User: The target is a bacterial Dabb family protein: MIKHIVFFKLSEDGMNQKDEIVNKLNNLKNEIDFIVDLEVGLNFAQEDRACDISLIVILNSKEDLEAYAVHDKHIPVVQFIKQYATESKVVDYEVK

The starting design is an antibody Fv: VH: EVQLVESGGGLVQPGGSLRLSCAASGFILRHYKMSWVRQAPGKGLEWVATISYSDGDTYYLDSVKGRFTISRDSSKNTLYLQMNSLRAEDTAVYYCAPMARRSLNYWGQGTLVTVSS VL: DIQMTQSPSSLSASVGDRVTITCKASQNIDTYLAWYQQKPGKAPKTLIYLADELQTGVPSRFSGSGSGTDFTLTISSLQPEDFATYFCLQVGSFPYTFGQGTKVEIK

In silico complex, binder last:
């Protein structure tokens, strides 16, 4: 199994859109049937290194990660977040 | 490594039928929007058909609608194009590829269909 | 249906020249446009997706721009291996439609 983890930092305008970003991310579970599990979190701790939103996606394989990345239901969500994110960081790793 | 291998082309008379196959390896074909694209000799590219994430979710070029059927067999990881009532204007090299809002560089080498009396 | 009007239909340029190819969509397609390169006897090769995103392994001299209806492919310094026909494709709505192609010849 694969964990795909993304952290977003948002612009000021993006903070005003955070609930919509969370809703769009959460809806991916309903739109992409090979997602095993998905979790979206809003950061509550204030510190310089903190990001604003976390996304955790669980997939069966590296092949499914590629299919997820280019999925037509995923693309509009990526484009929406791109308008509001100043930074995104990703870690992808295998889980036994 | 990702591979797409088209087959099933050949010479056929007008009104005839052919079934094209596209065998995929290195990815799960059902997780992608899969398309057939054709190119007549010396001409540009033309989209023919797409099958989306559900088997009943199919789309066709108007000139082939009712004559061609796109399908897949997920157990064989293979895409098909059933071509009936073939016409001279269907003569082309046929490619399969995943085609969606984000395109991938996964193309087969094509299979030639020649419709000639 | 969305028509894609590609210009020019052909061009000749020297190695090192900046080359610009345009596509105009008859309707708004947001950024759902891809650019392809095709050499004779070969399958098409994806260069650009989402109007401006460079496909993995494509040289950085290629770039795309535009949104809505007006799109541009630029080759900043033409190389001998860039002899090809270039196509745009809209993937915003069915039927998907290609531009007519631009043949680039090195003079």
């Amino acid at each position: 199994m694969i964990k795909h983890i993304v952290f977003f930092k948002l612009s000021e305008d993006g903070m005003n859109q955070k609930d919509e970003i969370v809703n769009k991310l959460n809806n991916l579970k309903n739109e992409i049937d090979f997602i095993v599990d998905l979790e979206v979190g809003l950061n509550f701790a204030q510190e310089d290194r903190a990001c604003d939103i976390s996304l955790i996606v669980i997939l069966n394989s590296k092949e499914d990660l590629e299919a997820y990345a280019v999925h037509d239901k995923h693309i509009p969500v990526v484009q929406f977040i791109k308008q509001y994110a100043t930074e995104s960081k990703v870690v992808d790793y295998e889980v036994k | 490594e990702v591979q797409l291998v088209e087959s099933g082309g050949g010479l056929v008379q007008p009104g005839g039928s052919l079934r094209l196959s596209c065998a995929a390896s290195g990815f799960i074909l059902r997780h992608y929007k899969m398309s057939w694209v054709r190119q007549a000799p010396g001409k540009g590219l033309e989209w023919v058909a797409t099958i989306s994430y559900s088997d009943g979710d199919t789309y066709y070029l108007d000139s082939v609608k009712g004559r061609f059927t796109i399908s897949r067999d997920s157990s064989k990881n293979t895409l098909y194009l059933q071509m009936n009532s073939l016409r001279a204007e269907d003569t082309a090299v046929y490619y399969c590829a995943p085609m969606a809002r984000r395109s991938l560089n996964y193309w087969g080498q094509g299979t030639l269909v020649t419709v000639s009396s | 249906d969305i028509q894609m009007t590609q210009s020019p239909s052909s061009l000749s340029a020297s190695v090192g020249d900046r080359v610009t190819i345009t596509c105009k969509a008859s309707q708004n397609i947001d950024t759902y446009l891809a650019w392809y390169q095709q050499k004779p006897g070969k399958a098409p090769k994806t260069l650009i997706y989402l109007a401006d995103e460079l496909q993995t392994g494509v040289p950085s001299r290629f770039s795309g721009s535009g949104s809505g209806t007006d799109f541009t492919l630029t080759i900043s310094s033409l190389q001998p291996e860039d002899f090809a026909t270039y196509f745009c494709l809209q993937v915003g709505s069915f039927p998907y439609t290609f531009g007519q192609g631009t043949k680039v010849e090195i003079k």

How does it sit?

Advisor: All structures and outcomes here come from prediction, with no laboratory measurement behind them. Numbering runs sequentially along each chain.

Heavy-chain Lys33, Tyr53 and Arg101 surround target Asp72. Heavy-chain Tyr32, Arg102 and Leu104 cover target Val70, and heavy-chain Arg30, His31 and Tyr106 meet target Asp33, Asp64 and Glu66, respectively. The light chain reaches target Ile75, Gln79 and Lys82.

User: What happens with heavy-chain Y53S and light-chain Y96N?

Advisor: Predicted affinity decreases sharply. Heavy-chain Tyr53, in CDR-H2, lies against target His71 and Asp72 and hydrogen-bonds to the latter's backbone, while light-chain Tyr96 only grazes that aspartate. The variant cannot be placed reliably. Losing the CDR-H2 ring is a plausible cause, though it is not isolated.

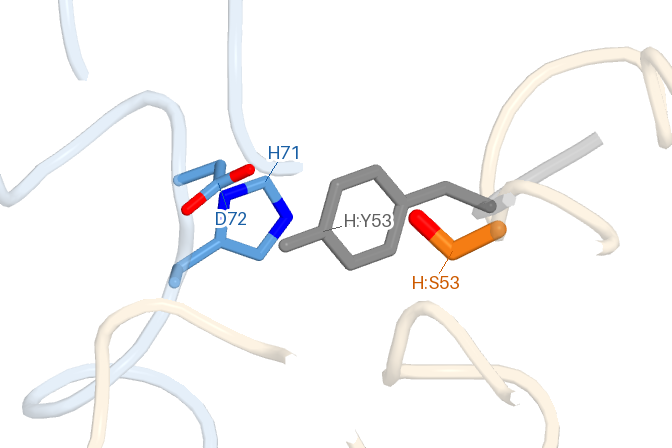
Heavy-chain Y53S is overlaid on the earlier pose, with the old side chain gray, the new one orange, and target His71 and Asp72 blue. In every panel, a dashed line is a polar contact in that particular model; a bond that most other predictions lack is treated as absent in the text.

User: And heavy-chain I28T with light-chain T31I?

Advisor: This is a predicted gain, and the variant becomes the working design. In CDR-L1, Ile31 rests against target Gln79, replacing hydrogen bonds from light-chain Thr31 and Tyr32. Heavy-chain position 28 skims target Asp64 either way. Nonpolar packing may suit the glutamine's carbon chain, although either change could contribute.

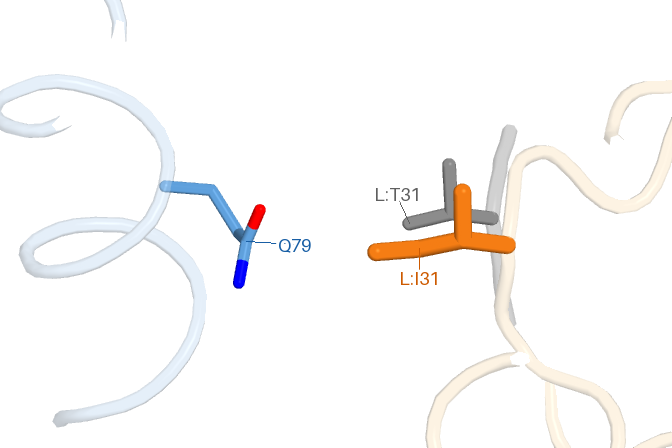
Light-chain T31I is shown beside target Gln79.

User: What about heavy-chain R102G and Y106S?

Advisor: They bring a large predicted loss. In CDR-H3, glycine gives up packing against target Val70 and Ile75, and serine loses tyrosine's hydrogen bond and packing with target Glu66. Heavy-chain Ala100 and Arg101 now meet target Val70, but the arginine loses its hold on target Asp72, suggesting that the trimmed loop rearranges.

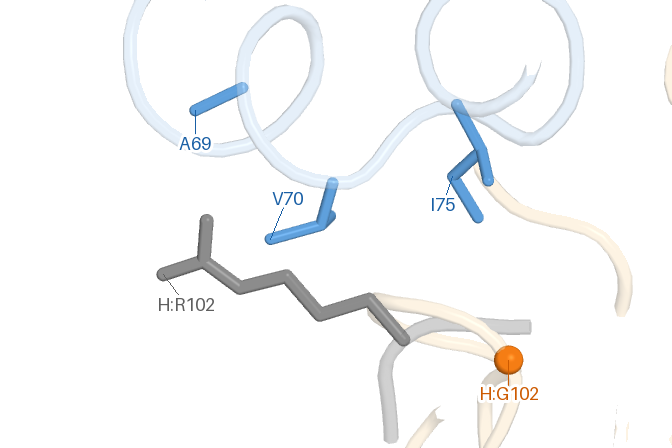
Heavy-chain R102G appears with target Ala69, Val70 and Ile75.

User: How do light-chain Y32R and L50S fare?

Advisor: They are predicted to impair binding severely. In the working design, both original residues lightly touch target Ile75, and the leucine also brushes target Gln79. The variant has no dependable pose, and these faint contacts do not explain so large an effect.

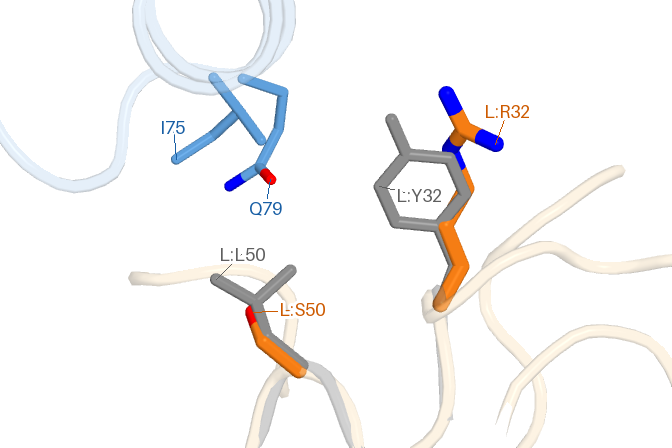
Light-chain Y32R and L50S are overlaid on the earlier pose near target Ile75 and Gln79.

User: And heavy-chain Y53W with Y106L?

Advisor: This variant is far inferior by the score, and its placement is uncertain. Tryptophan may fit poorly where tyrosine meets target His71 and Asp72, while leucine has no hydroxyl to offer target Glu66.

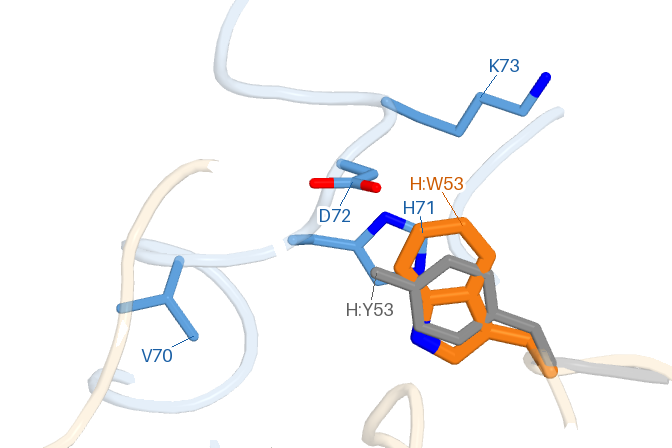
Heavy-chain Y53W is overlaid on the earlier pose with target Val70, His71, Asp72 and Lys73.

User: What do heavy-chain G26D and R102T do?

Advisor: Predicted affinity decreases. Threonine keeps the packing against target Val70 and Ile75 and adds a hydrogen bond to the valine's backbone. However, Asp26 in CDR-H1 puts a negative charge near target Glu63, which glycine only grazes, so repulsion may be responsible.

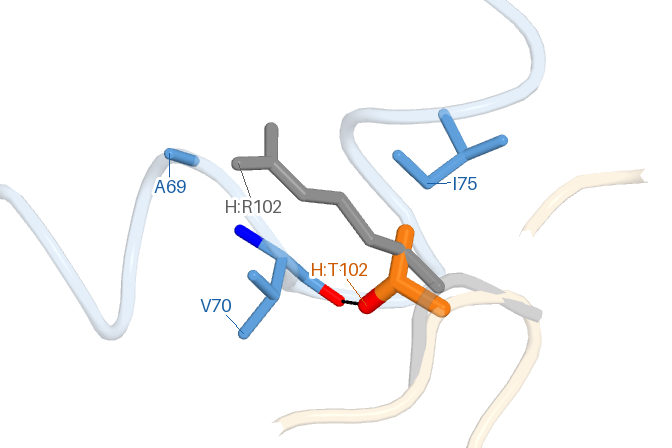
Heavy-chain R102T is shown with target Ala69, Val70 and Ile75.

User: And heavy-chain G26R with K33L?

Advisor: Predicted affinity is essentially unchanged, so the working design stays. Arginine, like glycine, scarcely reaches target Glu63, and leucine gives up lysine's salt bridge and packing with target Asp72. That bridge may be dispensable, or the arginine's charge may compensate near an acidic surface.

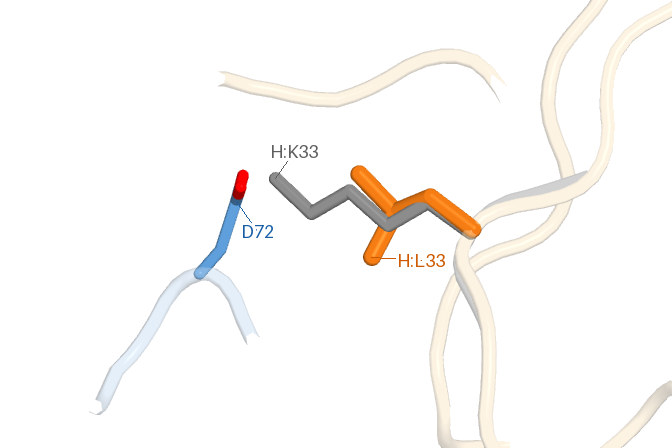
Heavy-chain K33L appears beside target Asp72.

User: What about heavy-chain K33N and R101Y?

Advisor: The pair is expected to reduce affinity greatly. It removes two positive residues that contact target Asp72, one through a salt bridge and the other through hydrogen bonds. Disturbing both may be too much, but without a trustworthy pose the new contacts are unknown.

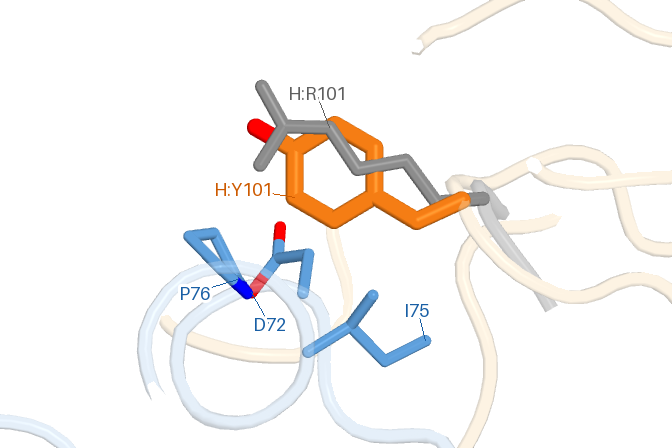
Heavy-chain R101Y is shown with target Asp72, Ile75 and Pro76.

User: How does heavy-chain Y106Q with light-chain I31P compare?

Advisor: It is inferior by the score. Proline still lies against target Gln79, but the new glutamine loses steady contact with target Glu66. Heavy-chain Ser103 picks up a hydrogen bond to that glutamate and light-chain Tyr32 settles against target Ile75, while heavy-chain Arg101 loses its bonds and packing with target Asp72. The new contacts apparently fail to compensate.

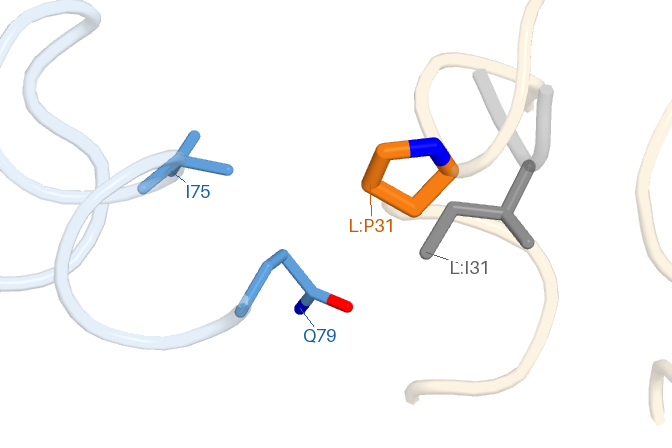
Light-chain I31P appears with target Ile75 and Gln79.

User: And heavy-chain Y32M with K33G?

Advisor: The predicted loss is large, and no reliable pose emerges. Tyr32 in CDR-H1 covers target Ala67 and Val70 and hydrogen-bonds to the alanine's backbone. Methionine cannot donate that bond, and glycine removes the salt bridge to target Asp72 and may loosen the loop.

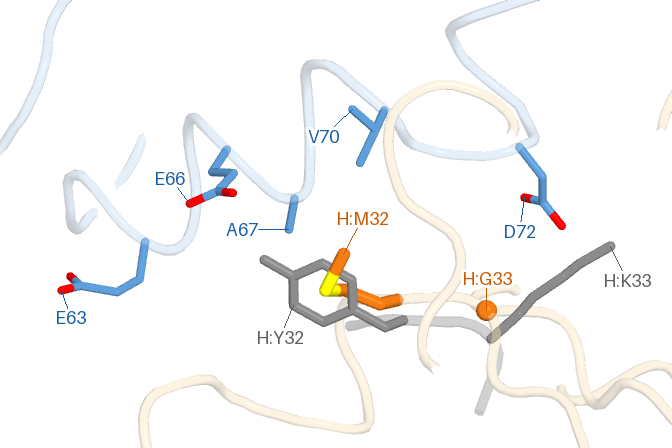
Heavy-chain Y32M and K33G are shown with target Glu63, Glu66, Ala67, Val70 and Asp72.

User: What follows from heavy-chain H31A and A100Y?

Advisor: Predicted affinity decreases steeply, leaving the pose uncertain. Alanine cannot reproduce histidine's hydrogen bond to target Asp64 and offers less surface to target Phe34. Heavy-chain Ala100 just reaches target Val70 and Asp72, so a tyrosine there might crowd the interface.

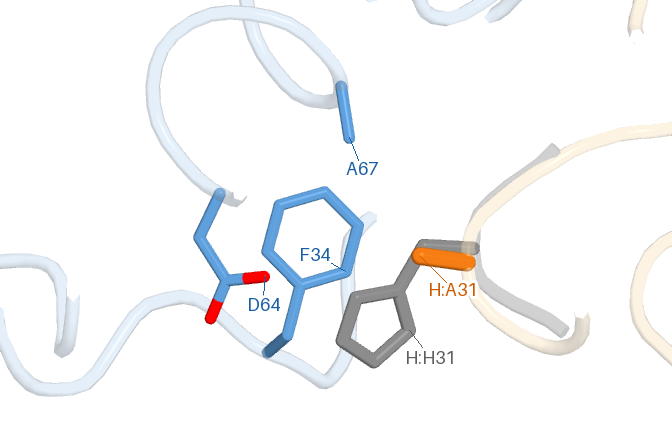
Heavy-chain H31A is overlaid on the earlier pose near target Phe34, Asp64 and Ala67.

User: And heavy-chain S52D with light-chain F94L?

Advisor: They are predicted to impair binding. Neither position, in CDR-H2 and CDR-L3 respectively, contacts the target consistently before or after, so the contacts leave this unexplained.

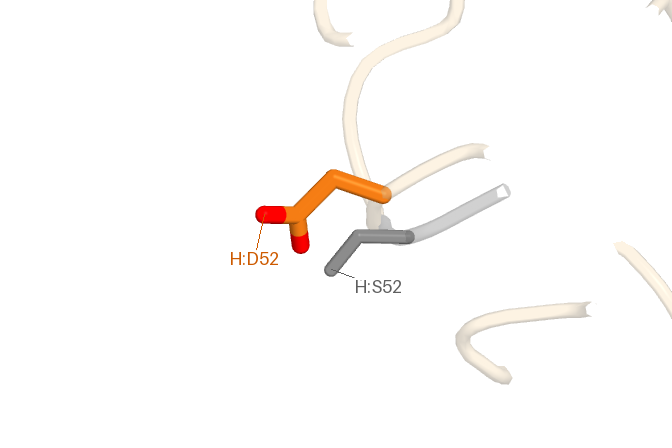
Heavy-chain S52D is shown with no target residue near enough to draw.

User: What about heavy-chain Y53N and L104F?

Advisor: This is a large predicted loss, with no clear placement. Asparagine lacks the ring that lies against target His71 and Asp72, and phenylalanine may be too bulky where leucine meets target Val70.

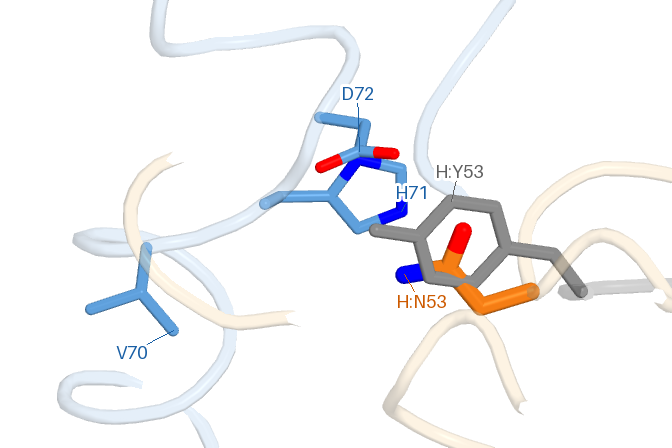
Heavy-chain Y53N appears with target Val70, His71 and Asp72.

User: And heavy-chain Y53V with L104Y?

Advisor: These are expected to reduce affinity greatly, and the pose is again unresolved. Valine's side chain cannot hydrogen-bond to the backbone of target Asp72, and another aromatic ring replaces the leucine on target Val70. Either change could be responsible.

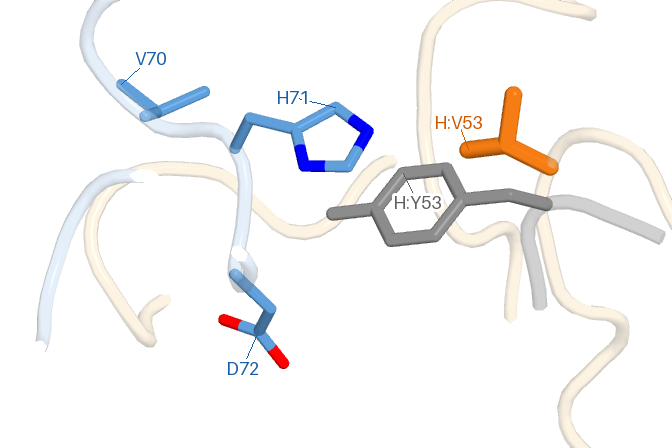
Heavy-chain Y53V is overlaid on the earlier pose with target Val70, His71 and Asp72.

User: How do heavy-chain R102N and light-chain I31S fare?

Advisor: The variant is far inferior by the score and cannot be positioned with confidence. Short polar side chains replace arginine against target Val70 and Ile75, and isoleucine against target Gln79, plausibly weakening nonpolar packing at both sites.

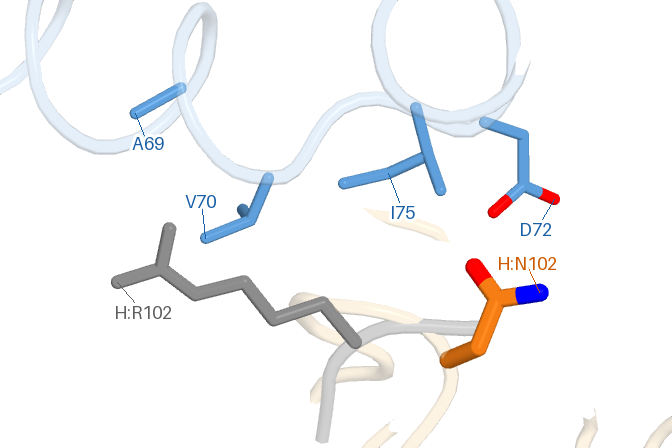
Heavy-chain R102N is shown with target Ala69, Val70, Asp72 and Ile75.

User: What about heavy-chain A100G and R101Y?

Advisor: Predicted affinity increases, and both changes enter the working design. Heavy-chain Tyr101 loses arginine's hydrogen bond to the backbone of target Asp72 but keeps the one from its own backbone. Its packing extends from target Asp72 and Ile75 to Pro76, whose ring suits an aromatic partner. Heavy-chain Gly100 only grazes the aspartate. Since R101Y fares badly alongside K33N, the tyrosine may need the retained lysine or the room glycine provides.

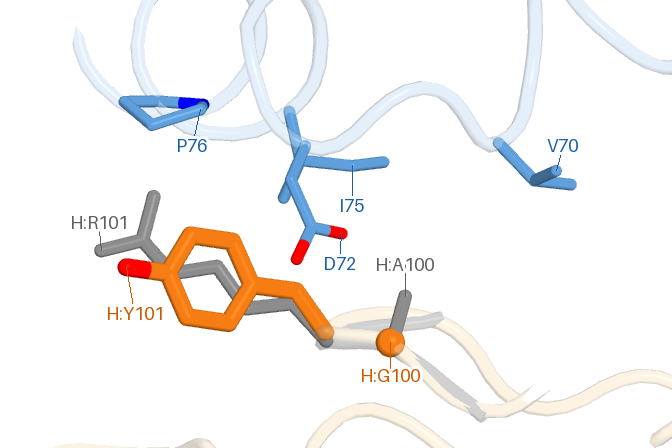
Heavy-chain A100G and R101Y appear with target Val70, Asp72, Ile75 and Pro76.

User: And heavy-chain R102A with light-chain F94D?

Advisor: The pair is expected to enhance affinity and is carried forward. Alanine preserves the packing against target Val70 and Ile75, suggesting that a methyl group suffices on this hydrophobic patch. Light-chain position 94 has no lasting target contact either way, so its contribution is unclear.

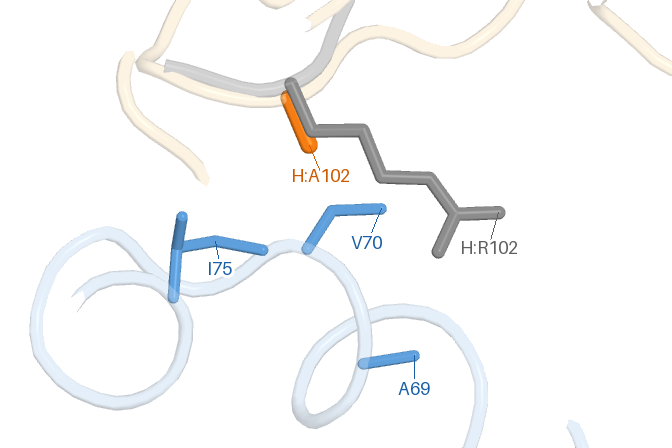
Heavy-chain R102A is shown with target Ala69, Val70 and Ile75.

User: Which design is best overall?

Advisor: It combines heavy-chain I28T, A100G, R101Y and R102A with light-chain T31I and F94D. It is far superior to the start by the score, with a confidently predicted interface.

Its sequence is: VH: EVQLVESGGGLVQPGGSLRLSCAASGFTLRHYKMSWVRQAPGKGLEWVATISYSDGDTYYLDSVKGRFTISRDSSKNTLYLQMNSLRAEDTAVYYCAPMGYASLNYWGQGTLVTVSS VL: DIQMTQSPSSLSASVGDRVTITCKASQNIDIYLAWYQQKPGKAPKTLIYLADELQTGVPSRFSGSGSGTDFTLTISSLQPEDFATYFCLQVGSDPYTFGQGTKVEIK

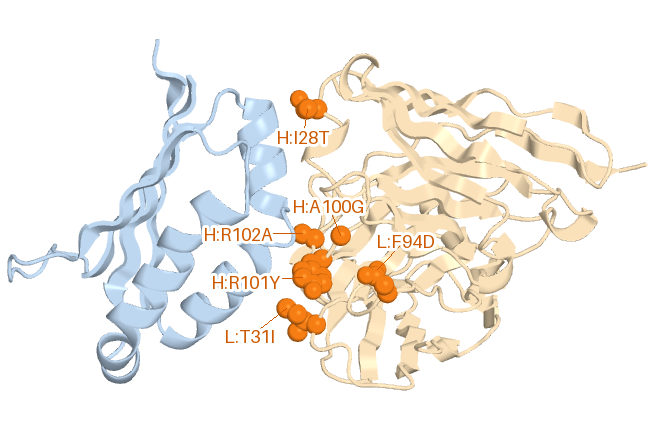
The final complex shows the target in pale blue, the binder in pale orange, and side chains differing from the start as orange spheres.

User: What does this target want from a binder?

Advisor: The predictions favor close packing around target Val70, Ile75 and Pro76, bordered by polar partners for the acidic residues. In the heavy chain, that means aromatic Tyr101 beside Gly100, small nonpolar Ala102 and aliphatic Leu104. Heavy-chain His31, Tyr32, Tyr53 and Tyr106 supply rings that hydrogen-bond to target Asp64, Ala67, Asp72 and Glu66, respectively. Nonpolar light-chain Ile31 and Leu50 cover target Gln79 and Ile75.

Salt bridges join heavy-chain Arg30 to target Asp33, light-chain Glu53 to target Lys82, and heavy-chain Lys33 to target Asp72, though the last may be replaceable.

The predictions disfavor replacing those four hydrogen-bonding rings, putting an aromatic residue at heavy-chain 104, placing negative charge near target Glu63, or combining light-chain Y32R and L50S. Because every variant pairs two changes, each single-position preference remains an inference.